Fitting an antibody Fv to the C-terminal domain of CapF

A tryptophan, with its broad indole ring, stands out among the aliphatic and charged side chains at one site on the C-terminal domain of CapF, a bacterial capsular polysaccharide assembling protein. This domain is the target, and the binder is an antibody Fv. All structures and binding outcomes here come from computed predictions, not measurements.

Target sequence: MRGNKPMKSVVEWISPKQDERGSVWEPLSAERLQDQRNVHIVMTEPGKIRGNHFHREGVETIAVYGPALVRIREGESIADIVIPDGRVLRLIIPPGVSHAIKNTGVRPNLLVAFNTTRHDPQVPDTVRDILLRD

Starting design: VH: QVQLVQSGAEVKKPGASVKVSCKASGYNFTSYVINWMRQAPGQGLEWMGWIDPDDGKTTYADKFQGRVTFTLDTSISTAYMELSRLRSDDTAVYYCARLPGKKAIIITNKKIWGQGTLVTVSS VL: DVVMTQSPLSLPVTLGQPASISCRSSQSLLSERQPPYLHWYLQKPGQSPQLLIYLVDIPASGVPDRFSGSGSGTDFTLKISRVEAEDVGVYYCMQTQQDPYTFGQGTKLEIK

Backbone model:
Amino acid sequence: MRGNKPMKSVVEWISPKQDERGSVWEPLSAERLQDQRNVHIVMTEPGKIRGNHFHREGVETIAVYGPALVRIREGESIADIVIPDGRVLRLIIPPGVSHAIKNTGVRPNLLVAFNTTRHDPQVPDTVRDILLRD
Amino acid sequence: QVQLVQSGAEVKKPGASVKVSCKASGYNFTSYVINWMRQAPGQGLEWMGWIDPDDGKTTYADKFQGRVTFTLDTSISTAYMELSRLRSDDTAVYYCARLPGKKAIIITNKKIWGQGTLVTVSS
Amino acid sequence: DVVMTQSPLSLPVTLGQPASISCRSSQSLLSERQPPYLHWYLQKPGQSPQLLIYLVDIPASGVPDRFSGSGSGTDFTLKISRVEAEDVGVYYCMQTQQDPYTFGQGTKLEIK
Repeated sequence: MRGNKPMKSVVEWISPKQDERGSVWEPLSAERLQDQRNVHIVMTEPGKIRGNHFHREGVETIAVYGPALVRIREGESIADIVIPDGRVLRLIIPPGVSHAIKNTGVRPNLLVAFNTTRHDPQVPDTVRDILLRD
Repeated sequence: QVQLVQSGAEVKKPGASVKVSCKASGYNFTSYVINWMRQAPGQGLEWMGWIDPDDGKTTYADKFQGRVTFTLDTSISTAYMELSRLRSDDTAVYYCARLPGKKAIIITNKKIWGQGTLVTVSS
Repeated sequence: DVVMTQSPLSLPVTLGQPASISCRSSQSLLSERQPPYLHWYLQKPGQSPQLLIYLVDIPASGVPDRFSGSGSGTDFTLKISRVEAEDVGVYYCMQTQQDPYTFGQGTKLEIK
């Protein structure tokens, strides 16, 4: 998890464009999209948790529409990022940073995850690290 | 690690003003609001309001409106609370804190409150 | 203003036994889109308050697993499965759903 990859998570906030039909937001800029090898769209039920792992090699970028909680571990440090309703967190997660995402809302939510590595179920890039429990 | 370190205890006479400082470290000072609370001796906690270091906007609880002012010095990551026209029932420990609320917050440890500043108002 | 009412206000407990503290809000903290902004603090003797549970049921980092929170609407509960000597202090619930933010009166937990 060394070299010229980011060593610290990067927090960015997106304000969705809203009208009477709903909201629109972009999880990544076009220039960042070309480095991604994998994308997942994850639907999570109220109160449920995703993640509880870190990646060995990949940089993961998640875009999370609030309300939600993201807990990360950077070395020995724990941080909780509380995402209010109507905000979108874009979090760039370096290799070795454990992360967990809880839907703190009352409806199913959506998370979009991008990774710089290909998904290979025979050679997983993830290591379990429990940060949040049900 | 996030820390909020407050100025020392003060003794004031009725009618005076007091200014309590709250120096932040371990995070981007302008990114998160600072709340002020107080606790009279042997009593519960009371919220006084908040200041947003991003734009300087303030909210004051009605009880303190007109007597309290929150200010900032962003160059030294410090928030200030000034309470004027002090009365004996303003004797309390005053706290600054980052609180979970509807605004985004990053919580890095249990020490998201300052250590408290005792202000004693007596004749 | 949302009034937060705690019960009991004094809670003597035998070491090793469970404890339960109730917090009721004068207005529902239900939201169509968000969890209740209801939090629990412990103020140990001579210390500033420290966060235990936030958003009803999320333990802060470093909080022992014997602490849990639950509830919705107007009724919220903090439970301690086995009280230890270090748990002595005053417990406060707080809502940050609406301005002004308001605290319960506090519950003083003591070992019998």

Binder residues are labelled heavy or light, and numbering runs sequentially along each chain, not by an antibody scheme. At the start, heavy Ile105 and Ile107 in CDR-H3 pair backbone to backbone with a target strand at Val82 and Asp80. Light CDR-L1 meets the target's loops around Asp85, while CDR-L2 lies across target Leu69, Arg71 and Ile78. Each candidate adds one mutation to the running best and is compared with it.

Candidate 1. For this binder, heavy A104P is predicted to help binding. The CDR-H3 alanine rests against target Trp13 and Pro84, and proline keeps both contacts while also reaching target Arg87. Its ring probably fills this spot more fully and may stiffen the loop. This candidate becomes the running best.

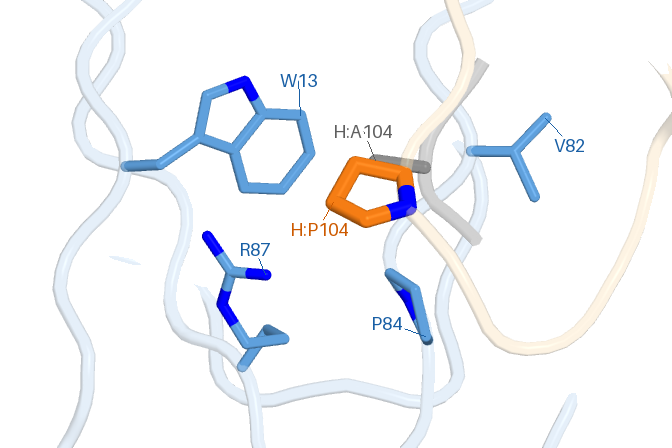
Heavy A104P beside target Trp13, Val82, Pro84 and Arg87, with the old side chain gray, the new one orange and target residues blue. In every panel, a dashed line is a polar contact in that particular model; the text goes by what most predictions agree on, which may be fewer bonds.

Candidate 2. What light I58Y does in the model is reduce binding. The CDR-L2 isoleucine sits against target Leu69. Tyrosine retains that contact and hydrogen-bonds to target Lys102, but neighboring light Pro59 loses its backbone hydrogen bond to target Arg71. The larger ring may unsettle the loop, and isoleucine stays.

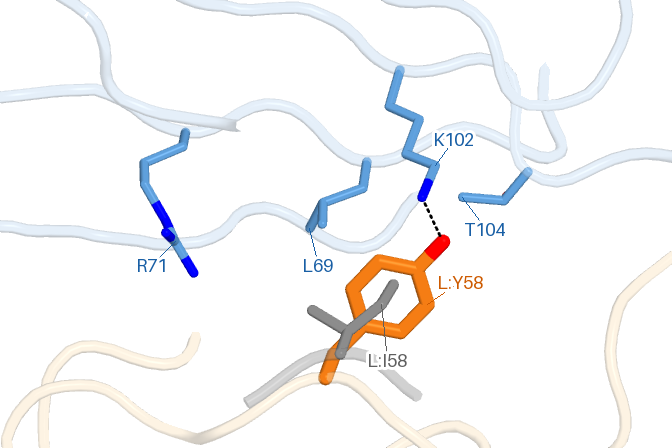
Light I58Y with target Leu69, Arg71, Lys102 and Thr104.

Candidate 3. Heavy K103M is expected to weaken binding greatly. The CDR-H3 lysine only grazes target Pro84, yet with methionine the Fv cannot be placed reliably on the target. So small a contact does not explain the loss, although the charge may matter to the loop's shape or solvation. Lysine is retained.

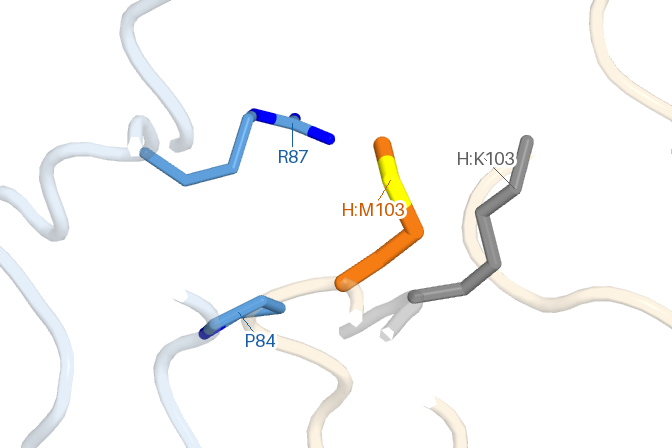
Heavy K103M laid onto the earlier design's pose, near target Pro84 and Arg87.

Candidate 4. What light R33Y does to predicted binding is weaken it severely. The CDR-L1 arginine lies against target Asp85 and forms a salt bridge with it, despite the like charge of target Arg107 nearby. The tyrosine variant yields no dependable binding geometry. A neutral ring cannot replace the ion pair, which is a likely cause, and the mutation is dropped.

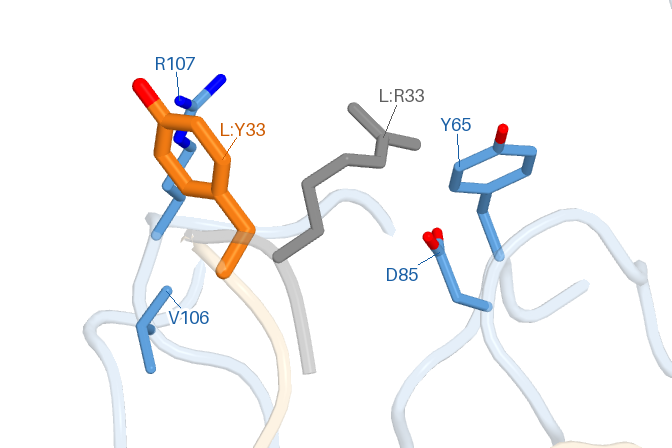
Light R33Y laid onto the earlier design's pose, with target Tyr65, Asp85, Val106 and Arg107.

Candidate 5. For this binder, heavy I107S strongly hinders modelled binding. Isoleucine makes a backbone hydrogen bond with target Asp80, whereas serine holds no lasting contact. The pose shifts and the CDR-H3 pairing slips by one residue: heavy Pro104 now bonds with target Val82, and heavy Ile106 with target Asp80. That proline also leaves target Pro84 and Arg87. The hydrophobic side chain plausibly helps seat the loop, and it is kept.

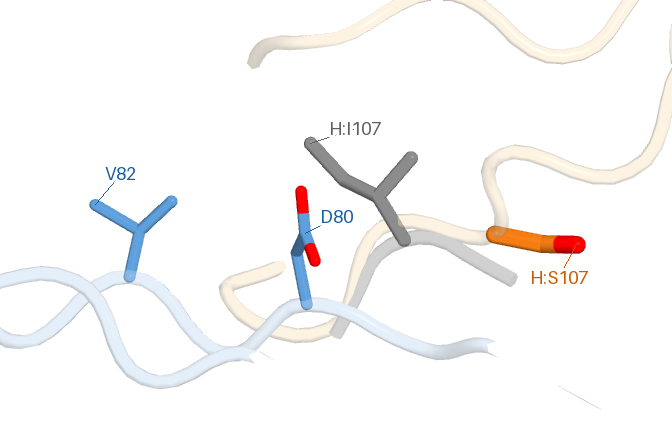
Heavy I107S with target Asp80 and Val82.

Candidate 6. What light I58F does, basically, is cut predicted binding sharply. Isoleucine fits against target Leu69, but phenylalanine leaves the placement of the Fv uncertain. Both aromatic replacements fare poorly, suggesting that shape matters here as well as hydrophobicity. Tyrosine's hydrogen bond may have softened its penalty. The running best is unchanged.

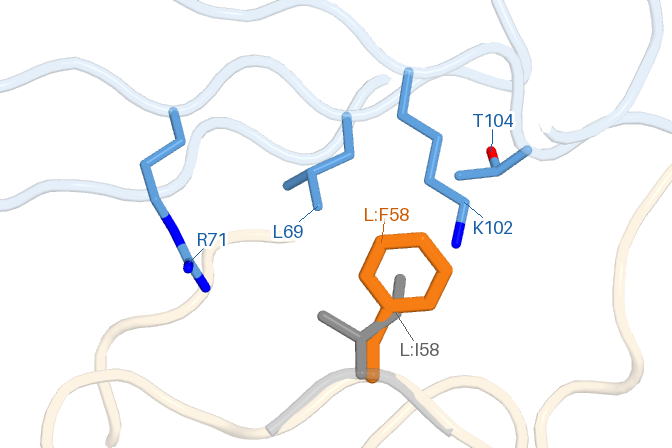
Light I58F laid onto the earlier design's pose, with target Leu69, Arg71, Lys102 and Thr104.

Candidate 7. Light P59R is expected to improve binding. Proline and arginine make the same backbone hydrogen bond from CDR-L2 to target Arg71, so the contacts do not account for the gain. Release from proline's backbone constraint is one possibility. The mutation is carried forward.

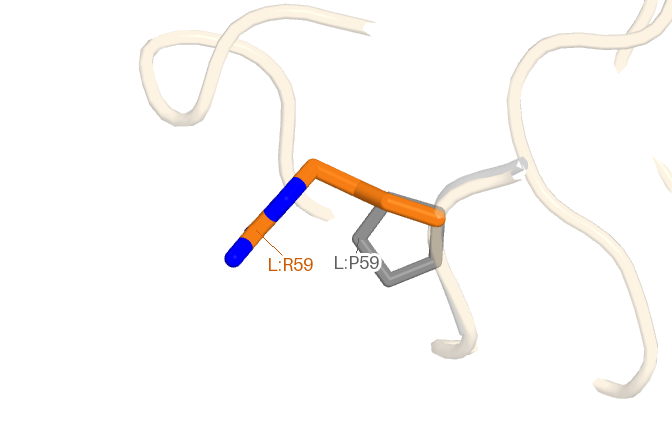
Light P59R, with no target residue close enough to be drawn.

Candidate 8. What heavy T108M does to computed binding is weaken it. Either side chain at this CDR-H3 position merely brushes target Ile78 and Ala79. Elsewhere, light Asp57 gains a salt bridge with target Lys102, while heavy Tyr32 loses a hydrogen bond to target Trp13. Methionine's length buys no extra packing, and the β-branched threonine may better support an extended backbone. Threonine remains.

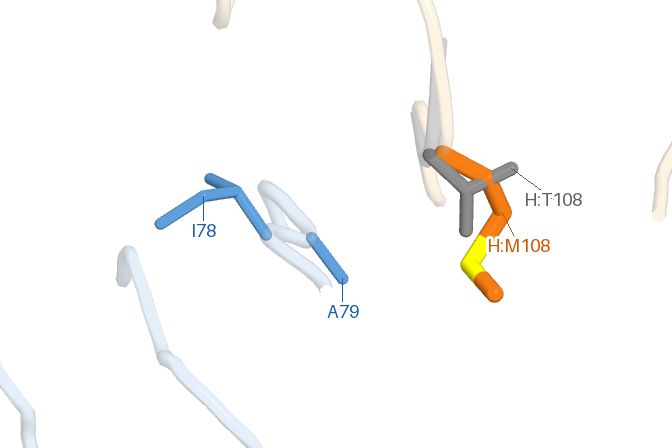
Heavy T108M with target Ile78 and Ala79.

Candidate 9. For this binder, light A60L helps predicted binding. The CDR-L2 alanine has no persistent contact with the target, while leucine just reaches target Arg71 and Asp80. It may cover a little more surface, though such faint contacts make that explanation tentative. Leucine joins the running best.

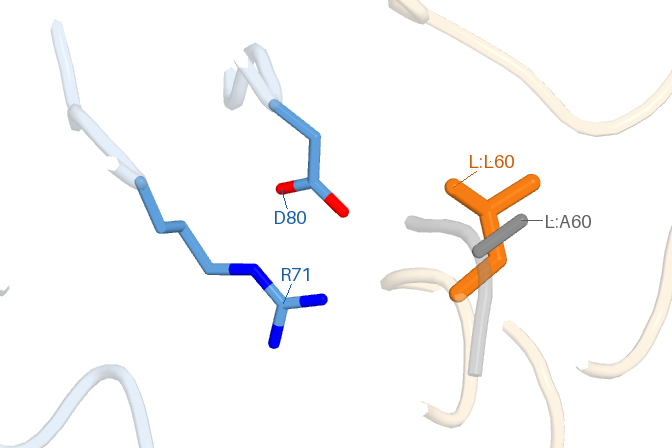
Light A60L with target Arg71 and Asp80.

Candidate 10. What light D57S does, in essence, is leave modelled binding as it was. In the running best this CDR-L2 aspartate only skims target Lys102, and serine loses touch with it. Their salt bridge comes and goes between designs, which suggests that it contributes little. The mutation is not adopted.

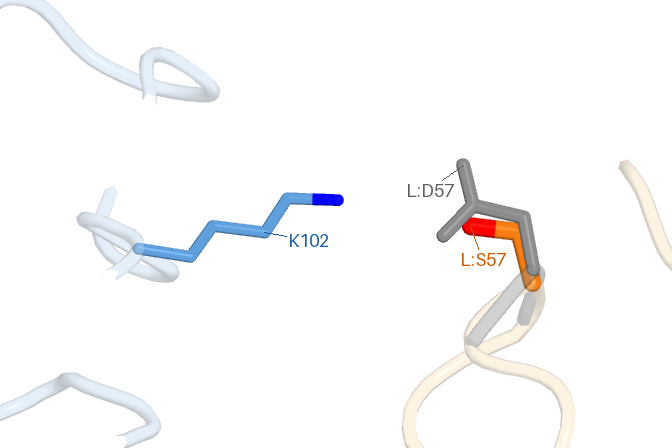
Light D57S with target Lys102.

Candidate 11. Heavy P104Y is expected to weaken binding drastically. Proline nestles against target Trp13, Pro84 and Arg87, but tyrosine makes no stable contact, and heavy Ile106 also comes away from target Val11 and Ile81. A spot that accepts alanine and prefers proline seems too tight for a large aromatic ring. Proline stays.

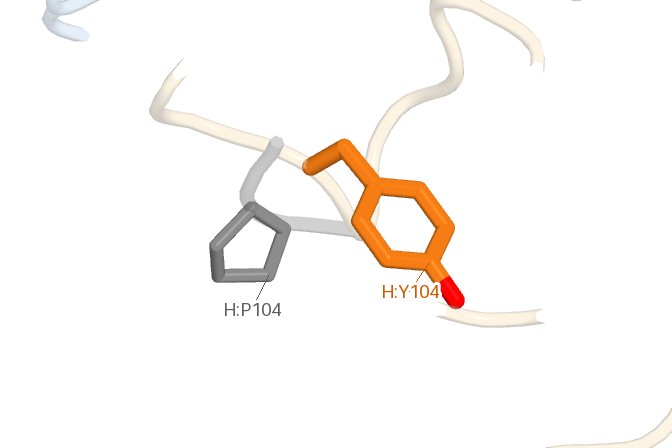
Heavy P104Y with the old binder laid onto the new pose and no target residue close enough to be drawn.

Candidate 12. What light S61I does to binding, by prediction, is weaken it. Serine at the end of CDR-L2 already lies against target Ile78, and isoleucine does the same without gaining a partner. The contacts leave the loss unexplained, but they show that a hydrophobic neighbor need not call for a hydrophobic residue. Serine is retained.

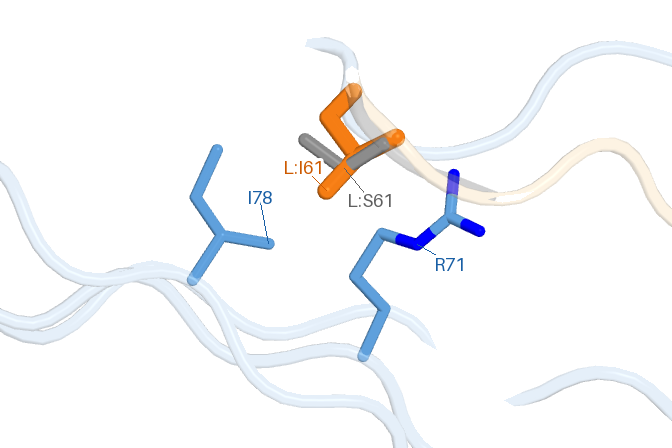
Light S61I with target Arg71 and Ile78.

Candidate 13. For this binder, light E32K is predicted to be roughly binding-neutral. The CDR-L1 glutamate forms a salt bridge with target Arg107, whereas lysine makes only glancing contact with target Val106 and Arg107. Meanwhile heavy Tyr32 settles against target Trp13. Either the bridge is worth little or the new packing offsets its loss. Glutamate stays.

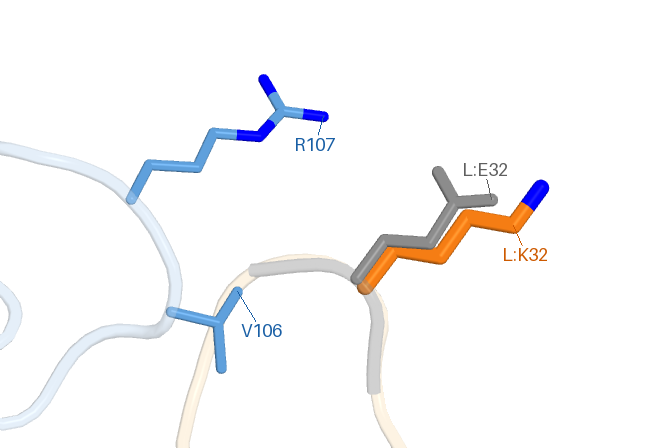
Light E32K with target Val106 and Arg107.

Candidate 14. What heavy P100I does is boost computed binding. The proline, early in CDR-H3, makes no sustained contact with the target, and isoleucine lightly touches target Val82. A little more hydrophobic cover beside the paired strand may help, as may a freer backbone. The mutation enters the running best.

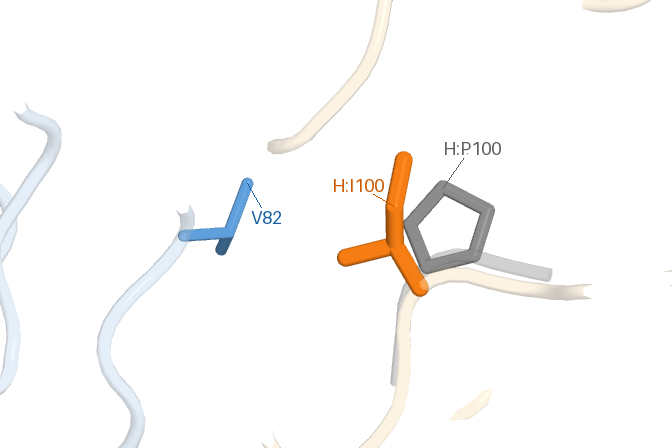
Heavy P100I with target Val82.

Candidate 15. Light E32R is expected to leave binding about as it is. Glutamate now has both a salt bridge and a backbone hydrogen bond with target Arg107. Arginine gives these up and sets a like charge beside that residue. With both charge reversals tolerated, the ion pair appears dispensable, perhaps because water screens it. The running best stands.

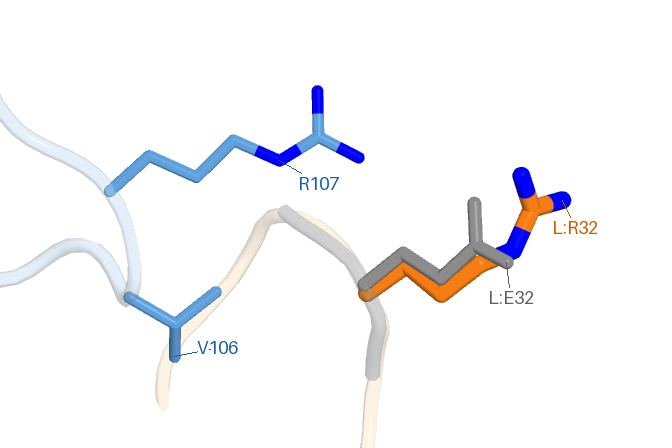
Light E32R with target Val106 and Arg107.

Candidate 16. What heavy I107N does to predicted binding is weaken it greatly. Asparagine preserves the backbone hydrogen bond with target Asp80, yet contacts change in CDR-L1: light Gln34 gains contacts with target Pro67 and the Asp85 backbone, while light Glu32 lets go of target Arg107. These shifts do not readily explain so large a loss. Taken with serine, the result suggests that the loop needs isoleucine's hydrophobic, branched side chain as well as its backbone. Isoleucine is kept.

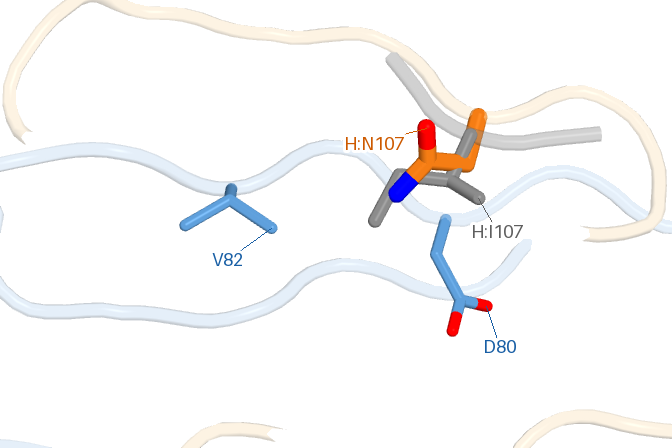
Heavy I107N with target Asp80 and Val82.

Candidate 17. For this binder, heavy I105L is about binding-neutral in the model. Leucine keeps the backbone hydrogen bond with target Val82 but loses isoleucine's packing against it, while heavy Tyr32 gains a hydrogen bond to target Trp13. The backbone pairing may matter more here than the exact aliphatic shape. The mutation is not carried forward.

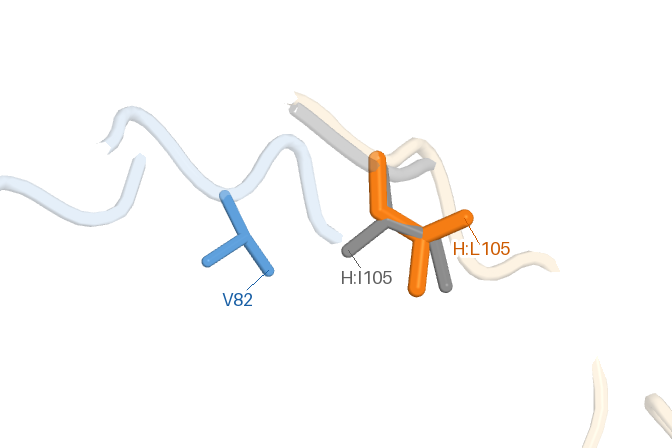
Heavy I105L with target Val82.

The best design overall is candidate 14, which combines heavy A104P and P100I with light P59R and A60L. It is predicted to bind far better than the starting design, and its interface is modelled with confidence.

Final design: VH: QVQLVQSGAEVKKPGASVKVSCKASGYNFTSYVINWMRQAPGQGLEWMGWIDPDDGKTTYADKFQGRVTFTLDTSISTAYMELSRLRSDDTAVYYCARLIGKKPIIITNKKIWGQGTLVTVSS VL: DVVMTQSPLSLPVTLGQPASISCRSSQSLLSERQPPYLHWYLQKPGQSPQLLIYLVDIRLSGVPDRFSGSGSGTDFTLKISRVEAEDVGVYYCMQTQQDPYTFGQGTKLEIK

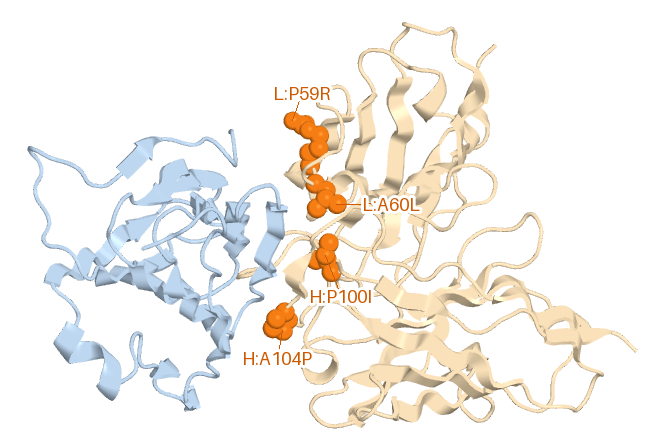
The whole final complex, with the target pale blue, the binder pale orange and the side chains that differ from the start as orange spheres.

The predictions favor a CDR-H3 that pairs with the target strand at Val82 and Asp80 through the backbones of heavy positions 105 and 107. The first accepts isoleucine or leucine, while the second strongly prefers isoleucine to serine or asparagine. Between them, heavy Ile106 covers target Val11 and Ile81. A compact proline at heavy 104 suits target Trp13, Pro84 and Arg87, and heavy Lys103 and Thr108 are both preferred to methionine.

On the light chain, the predictions favor Arg33 opposite target Asp85, aliphatic Ile58 against target Leu69, and small Ser61 beside target Ile78. The negative charges of light Glu32 and Asp57 appear to matter little. Heavy Ile100, light Arg59 and light Leu60 each improve modelled binding with little or no new contact, so the margins of the interface deserve attention too. The changes to avoid most are aromatic rings at heavy 104, light 33 and light 58, small polar side chains at heavy 107, and methionine in place of heavy Lys103.